Variants of a minibinder against ClpS 2

The target is ATP-dependent Clp protease adapter protein ClpS 2: MSDSPVDLKPKPKVKPKLERPKLYKVMLLNDDYTPREFVTVVLKAVFRMSEDTGRRVMMTAHRFGSAVVVVCERDIAETKAKEATDLGKEAGFPLMFTTEPEE

The starting design is a 66-residue minibinder: SIEALKKKFPKEFSRIMEIAAETGDSESARERRDEKILEQVRIMRGLSEEDREKIRQLFVKFLALL

Folding the sequences together gives this model.
Amino acid sequence: MSDSPVDLKPKPKVKPKLERPKLYKVMLLNDDYTPREFVTVVLKAVFRMSEDTGRRVMMTAHRFGSAVVVVCERDIAETKAKEATDLGKEAGFPLMFTTEPEE
Amino acid sequence: SIEALKKKFPKEFSRIMEIAAETGDSESARERRDEKILEQVRIMRGLSEEDREKIRQLFVKFLALL
Repeated sequence: MSDSPVDLKPKPKVKPKLERPKLYKVMLLNDDYTPREFVTVVLKAVFRMSEDTGRRVMMTAHRFGSAVVVVCERDIAETKAKEATDLGKEAGFPLMFTTEPEE
Repeated sequence: SIEALKKKFPKEFSRIMEIAAETGDSESARERRDEKILEQVRIMRGLSEEDREKIRQLFVKFLALL
């Protein structure tokens, strides 16, 4: 009979308890100056939304003051919020995307 | 004055007119319009703050019609 496989015992790797990464919301803030079509274009280009989803998110921000765009890891959320806000700034609009913790 | 903006900023004016002319509802027509809107942002980066404001006002008027 061949060797017994039960004699191999790898050293256990002790890991601390996994801490879940904190998730962040990217928020679209309403403003009365940025054209709705431009907001929709930014949502499609930066957040890969469809036309219908982008218009719905834009209208949510218009009606309620803000809208959740995406929930993701902090660095990604901050990068996307800055990218989208900078598109508005470059066009001369006060378009603002912010981040805040989820919960 | 639209004629003054056209004379002083012919490239920017022409781009905005092309955006306004993309009126179809097809996915390809919307994609062409979106690309032109983003390209207009890129062109505006090269303008002074004063000139950007003048062109932005025209851009706003045409985007509001879409």

All structures and outcomes here are computed, and none is confirmed by experiment.

The site on the target has a nonpolar middle made of P35, F38, V41, A91 and F93. Charged target residues border it, with E37, K44, E51 and R55 in one stretch and E90 in another. Just after E90 and A91, a helix gives way to the loop that carries G92 and F93.

The starting binder meets this surface mainly with its third and fourth helices. From helix 3, I37, L38, V41 and M44 cover the nonpolar middle, while R33, D34 and R45 form salt bridges with target E37, K44 and E90, respectively, and R30 rests against target E51. From helix 4, R56 lies along target G92 and F93, V60 touches target P35 and F93, and L63 touches target P35 and F38. Each variant is made from and compared with the template, meaning the best design up to that point. All edits are in the binder.

1. R56I is predicted to be harmful. In the template, this helix 4 arginine lies against target G92 and F93. With isoleucine there, the binder has no reliable placement on the target, so there are no new contacts to read. Arginine offers a flexible, unbranched stem that can follow a loop surface, whereas isoleucine is bulky close to the backbone. Its particular shape may fit poorly, though the contacts do not establish this. The starting design remains the template.

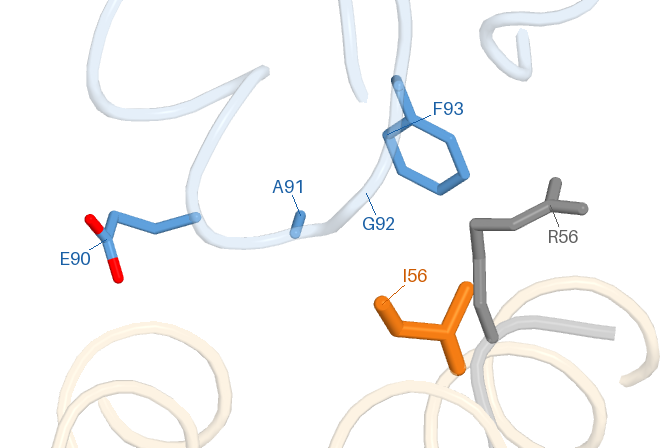
R56I near target E90, A91, G92 and F93, with the old side chain in gray, the new one in orange and target residues in blue. Only one of the repeated predictions is pictured each time, with dashes for its possible hydrogen bonds; some don't hold up in repeat predictions, and the text doesn't count them.

2. R45K/G46K ranks higher than the template. At position 45 in helix 3, lysine does what arginine does, resting against target E90 and forming a salt bridge with it. Position 46 has no lasting contact with the target as either glycine or lysine, so the contacts do not explain the gain. Replacing glycine may steady the helix, or lysine may suit the distance to E90, but the two edits arrive together and neither can take the credit alone. Both are carried forward.

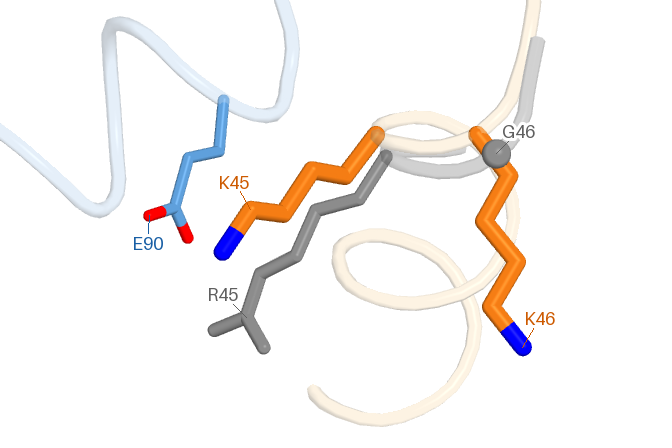
R45K/G46K, shown with target E90.

3. R56V is predicted to be neutral. Valine sits against target G92 and F93, just as the template's arginine does. A positive charge is therefore not required to hold this contact in the model. Valine also branches next to the backbone, so branching alone cannot account for the loss with isoleucine, and the difference between these two similar side chains remains unexplained. The template keeps R56.

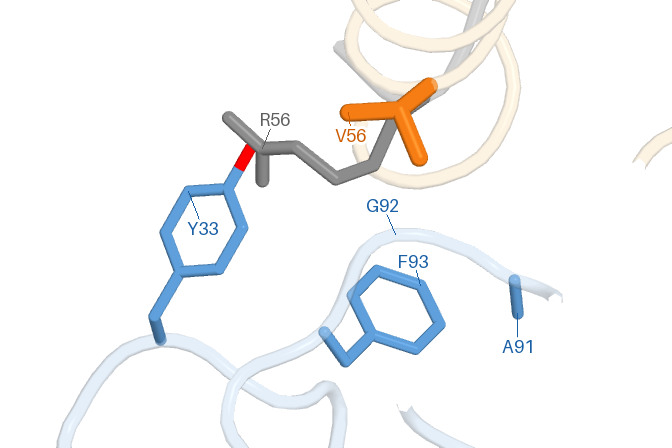
R56V among target Y33, A91, G92 and F93.

4. R30Q/L63R is predicted to bind much more weakly. In the template, R30 on helix 3 touches target E51 while lying near the like-charged target R55, and L63 on helix 4 rests on target P35. The variant gives no dependable model of the complex. One edit removes a positive charge beside a glutamate, and the other brings a charge onto a nonpolar proline ring. Either could be costly, and this variant cannot separate them. Neither is kept.

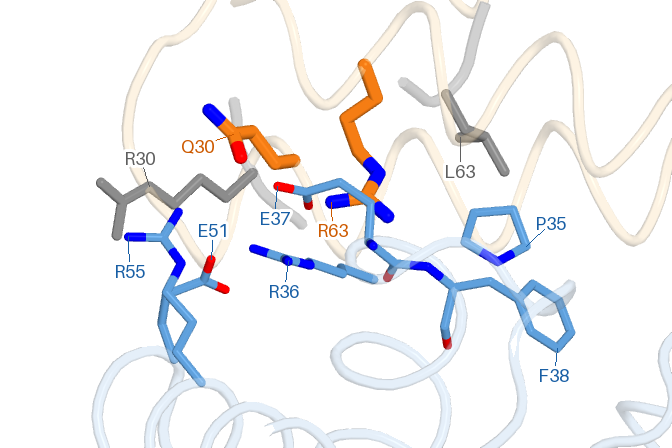
R30Q/L63R laid onto the template's pose, with target P35, E37, F38, E51 and R55.

5. R52K is predicted to be strongly deleterious. The template's R52, on helix 4, only grazes target E90, A91 and G92, yet with lysine the binder's position becomes uncertain. Since the charge is conserved, any explanation probably lies in the reach or shape of arginine. Its guanidinium group can donate hydrogen bonds in several directions, which may suit the backbone carbonyls at the end of a target helix. The light contacts alone do not account for so large a loss. R52 stays.

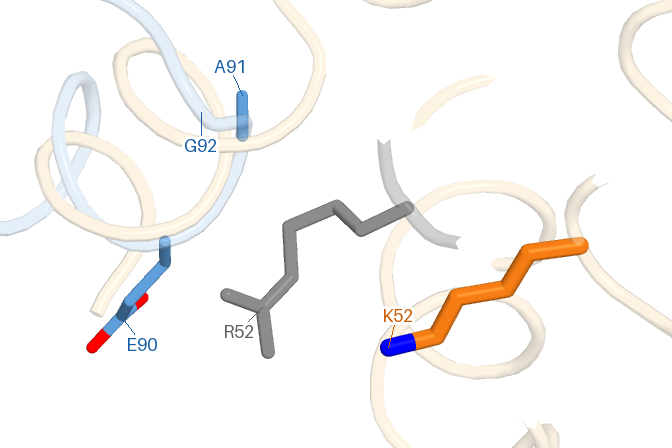
R52K overlaid on the template's pose, beside target E90, A91 and G92.

6. R30N ranks far lower. The arginine it replaces reaches target E51, and the asparagine variant has no well-defined binding mode. Asparagine is short and neutral, so it should ease any repulsion from target R55, but it also gives up the reach and charge that complement E51. The result suggests that the E51 contact is worth more than that relief. It also shows that an edit at position 30 can cause a large loss with L63 left intact. The template is unchanged.

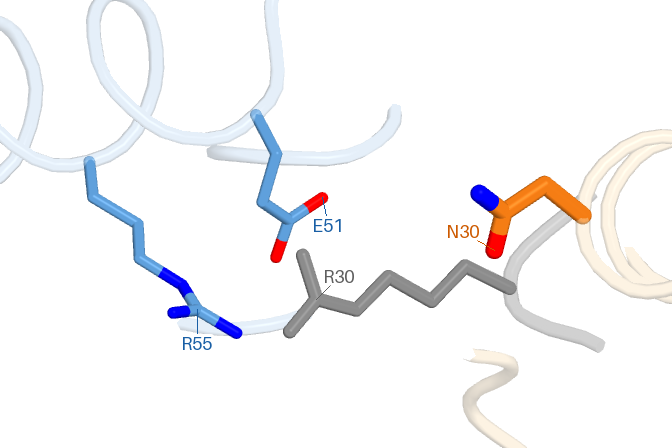
R30N placed on the template's pose, with target E51 and R55.

7. For D34N, the prediction is much weaker binding. The helix 3 aspartate touches target V41 and forms a salt bridge with target K44, although it also sits near the negative charge of target E51. Asparagine has almost the same size and shape, but with it the complex cannot be modelled with confidence. Because the main change is the loss of charge, the likely reading is that pairing with K44 outweighs the nearby repulsion. D34 is retained.

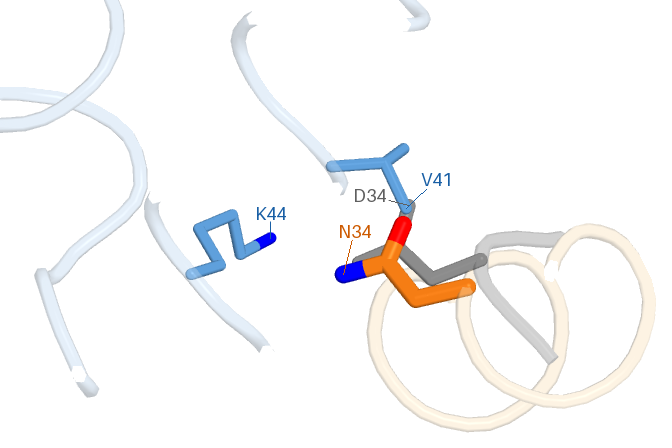
D34N next to target V41 and K44.

8. R30I is predicted to be very harmful. The edit again removes the arginine that lies against target E51, and again no trustworthy arrangement of the two proteins emerges. Isoleucine is nonpolar where asparagine is polar, yet both fare badly. What they share is a shorter side chain with no charge, which supports the inference that this position needs length, positive charge or both. R30 stays in the template.

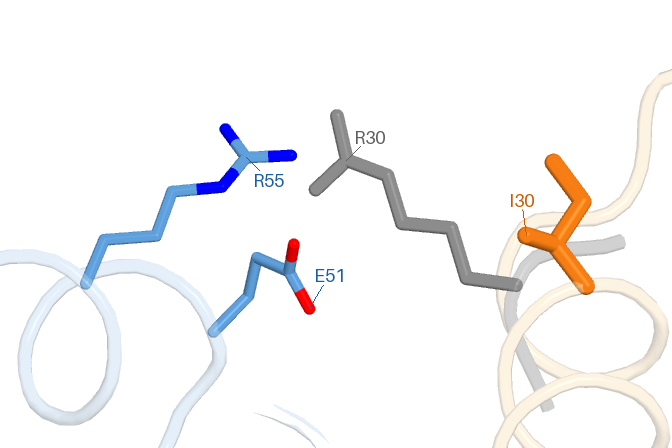
R30I laid onto the template's pose, near target E51 and R55.

9. R56K is predicted to bind much more tightly. Lysine keeps the arginine's contacts with target G92 and F93 and adds a hydrogen bond to the backbone of G92. Elsewhere on helix 4, R52 now settles against target A91, and L63 gains a contact with target E37. A slender side chain ending in a small amino group may be able to lie along the loop and meet its backbone at once. Neither arginine nor valine makes that bond in the models, and an isoleucine side chain cannot, so it is a plausible source of the advantage. This variant becomes the template.

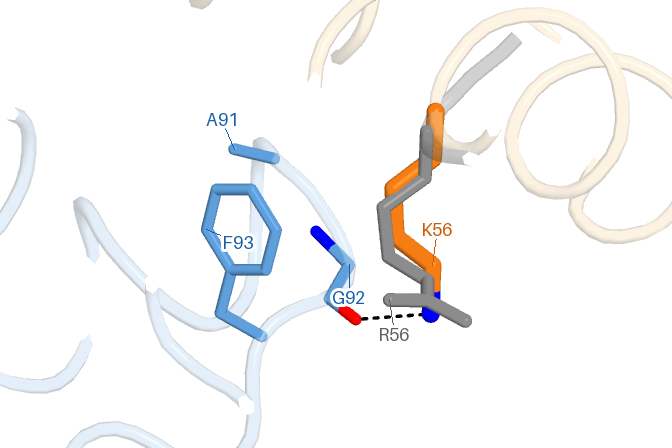
R56K with target A91, G92 and F93.

10. F59M ranks far below the template. Binder F59, about a turn along helix 4 from K56, lies against target F93. Methionine is also nonpolar, but the variant's placement on the target is unresolved. A flat, rigid ring probably supports the contact with another phenylalanine better than a flexible chain can, which would make shape as important here as hydrophobicity. F59 is kept.

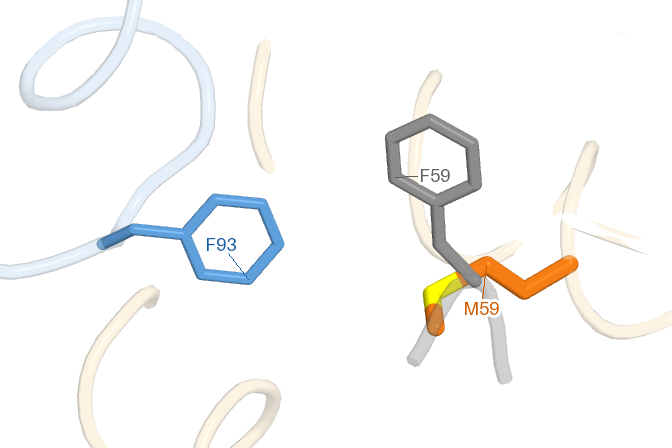
F59M beside target F93.

11. L63N is predicted to be strongly deleterious. In the template, this leucine near the end of helix 4 touches target P35 and E37. The asparagine variant yields no reliable complex. A small polar amide is a poor cover for a proline ring, and asparagine also favors a helix less than leucine does, so either effect may contribute. The earlier loss with R30Q/L63R is consistent with a need for a nonpolar side chain, though only the present variant isolates position 63. The leucine stays.

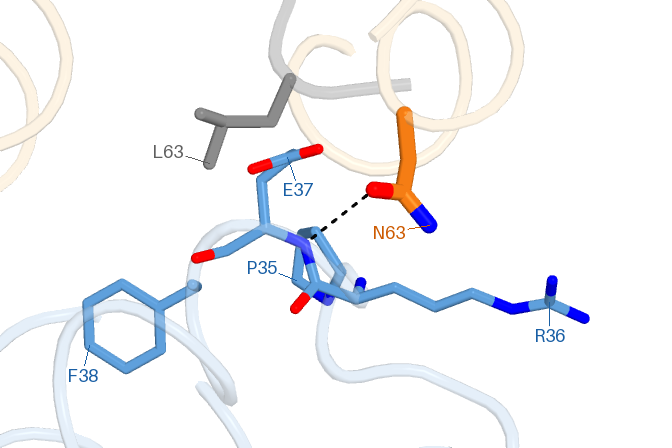
L63N with target P35, R36, E37 and F38.

12. A64N is predicted to be beneficial. Alanine at this helix 4 position makes no persistent contact with the target, and asparagine only brushes target P35. Next to it, however, binder L63 picks up a contact with target F38, one that is present in the starting design but absent from the template. The gain may therefore be indirect, arising from a small change in how the end of the helix sits on the nonpolar patch. N64 joins the template.

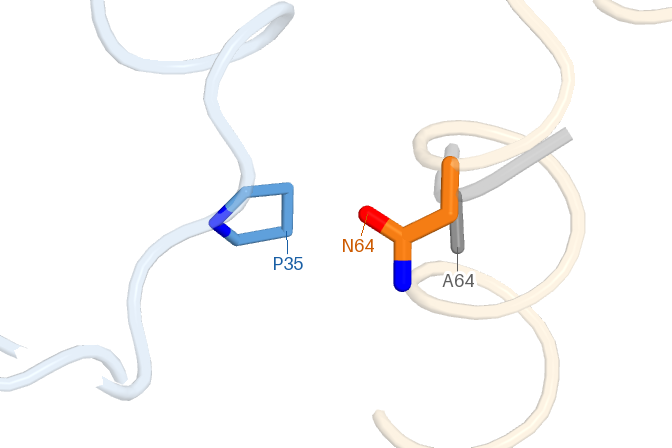
A64N near target P35.

13. R15L is predicted to be helpful. Position 15 is on helix 2, and neither arginine nor leucine there keeps any contact with the target. The interface offers no explanation for this result. Leucine might improve the binder's own packing and so support the helices that face the target, but that is conjecture. The edit is carried forward.

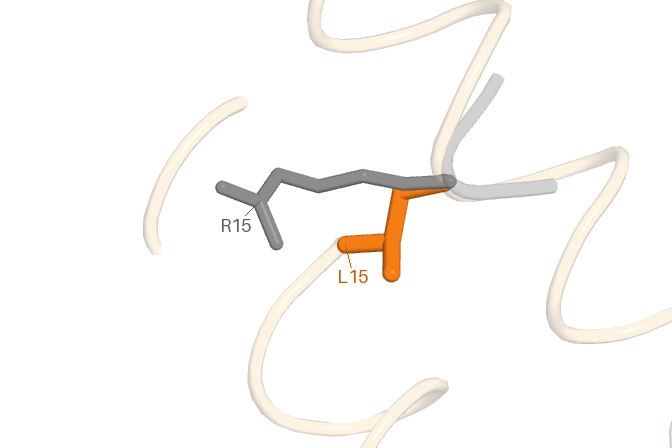
R15L, with no target residue close enough to be drawn.

14. With D34F, the design ranks far lower. The template's aspartate still touches target V41 and pairs with target K44, with the like charges of target E37 and E51 close by. Phenylalanine offers a larger nonpolar surface, but the variant settles into no clear pose. It cannot form the salt bridge, and its ring may also crowd the site. Both a close mimic, asparagine, and a large aromatic residue do badly here, which points to the lost negative charge as the common cause. D34 remains.

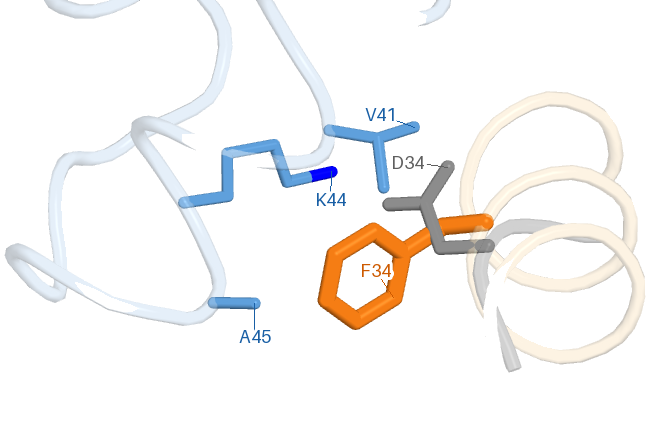
D34F among target V41, K44 and A45.

15. K45A/R52E is predicted to bind far more weakly. In the template both positions engage target E90: K45 forms a salt bridge with its side chain, and R52 donates a hydrogen bond to its backbone while touching target A91. The variant cannot be placed with any certainty. Alanine removes the salt bridge partner, and glutamate replaces a hydrogen bond donor with a negative charge near an acidic residue. Both changes look unfavorable, and their shares of the loss are unknown. The template keeps K45 and R52.

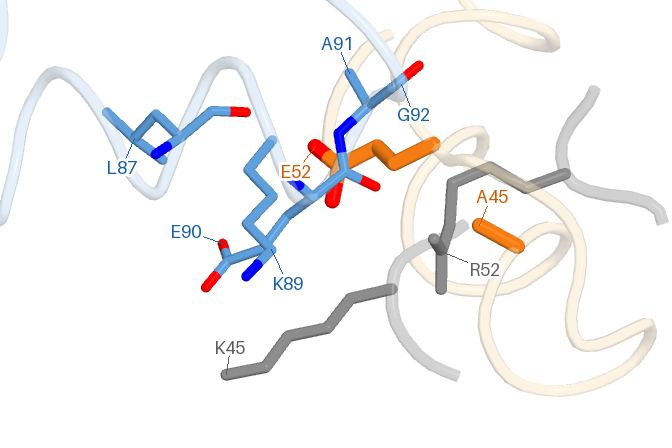
K45A/R52E overlaid on the template's pose, with target L87, K89, E90, A91 and G92.

16. I37L/K45R is predicted to be very harmful. Binder I37, on helix 3, sits on target F38 and V41 in the nonpolar middle of the site, while K45 pairs with target E90. The variant's modelled complex is too uncertain to show what replaces these contacts. Arginine at 45 makes the same salt bridge in the starting design, which casts some suspicion on leucine, whose different branching may fit less well. However, the surrounding sequence now differs and I37L is not tested alone, so the loss belongs to the pair. Neither edit is adopted.

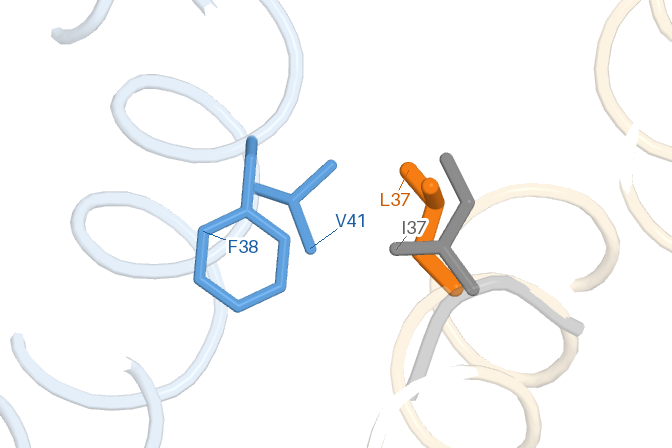
The I37L edit, with target F38 and V41.

17. S14A is predicted to be harmless, ranking about level with the template. This helix 2 position has no regular contact with the target as serine or as alanine. Removing a hydroxyl group outside the interface appears to matter little, even though the edit at neighboring position 15 brings a gain. The template keeps S14.

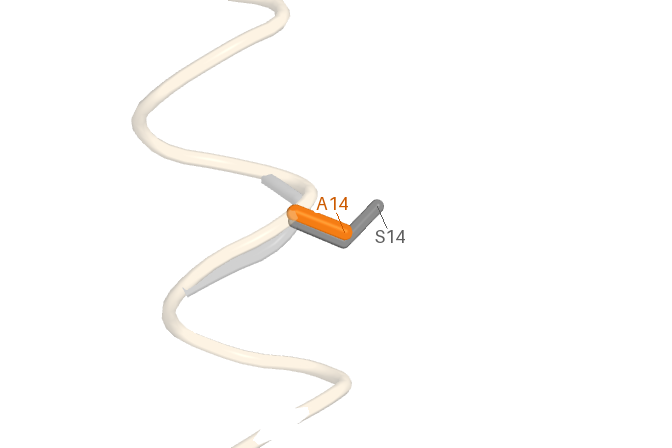
S14A, with no target residue near enough to appear.

The best design overall is variant 13, which carries R15L/R45K/G46K/R56K/A64N relative to the start. It ranks far higher than the starting design, and its interface is predicted with confidence.

Its sequence is: SIEALKKKFPKEFSLIMEIAAETGDSESARERRDEKILEQVRIMKKLSEEDREKIKQLFVKFLNLL

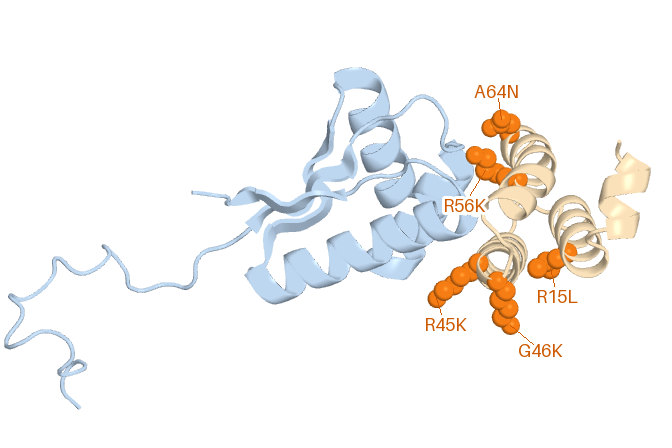
The whole final complex, with the target in pale blue, the binder in pale orange and the side chains that differ from the start as orange spheres.

The predictions favor a binder that covers the target's nonpolar middle with closely fitting side chains from two helices. On helix 3, I37, L38, V41 and M44 together cover target F38, V41, A45, L87 and A91. On helix 4, F59, V60 and L63 cover target P35, F38 and F93. Single edits support an aromatic ring at 59 and a nonpolar side chain such as leucine at 63. Isoleucine is the safer choice at 37, on the evidence of a paired edit, and the other nonpolar positions are supported by their contacts alone.

Around that middle, the predictions favor specific polar partners: arginine at 30 for target E51, aspartate at 34 for target K44, and a positive residue at 45, lysine in the best design, for target E90. Arginine at 52 and lysine at 56 bond to the target backbone at E90 and G92, and lysine at 56 gives the largest predicted gain of any step. Asparagine at 64, leucine at 15 and the lysine pair at 45 and 46 are also favored, for less certain reasons. The changes to avoid are removing the charge at 30 or 34 even when a like charge is nearby, making 63 polar, giving up the ring at 59, and treating arginine and lysine as interchangeable, since the predicted preference at 52 is the reverse of that at 56.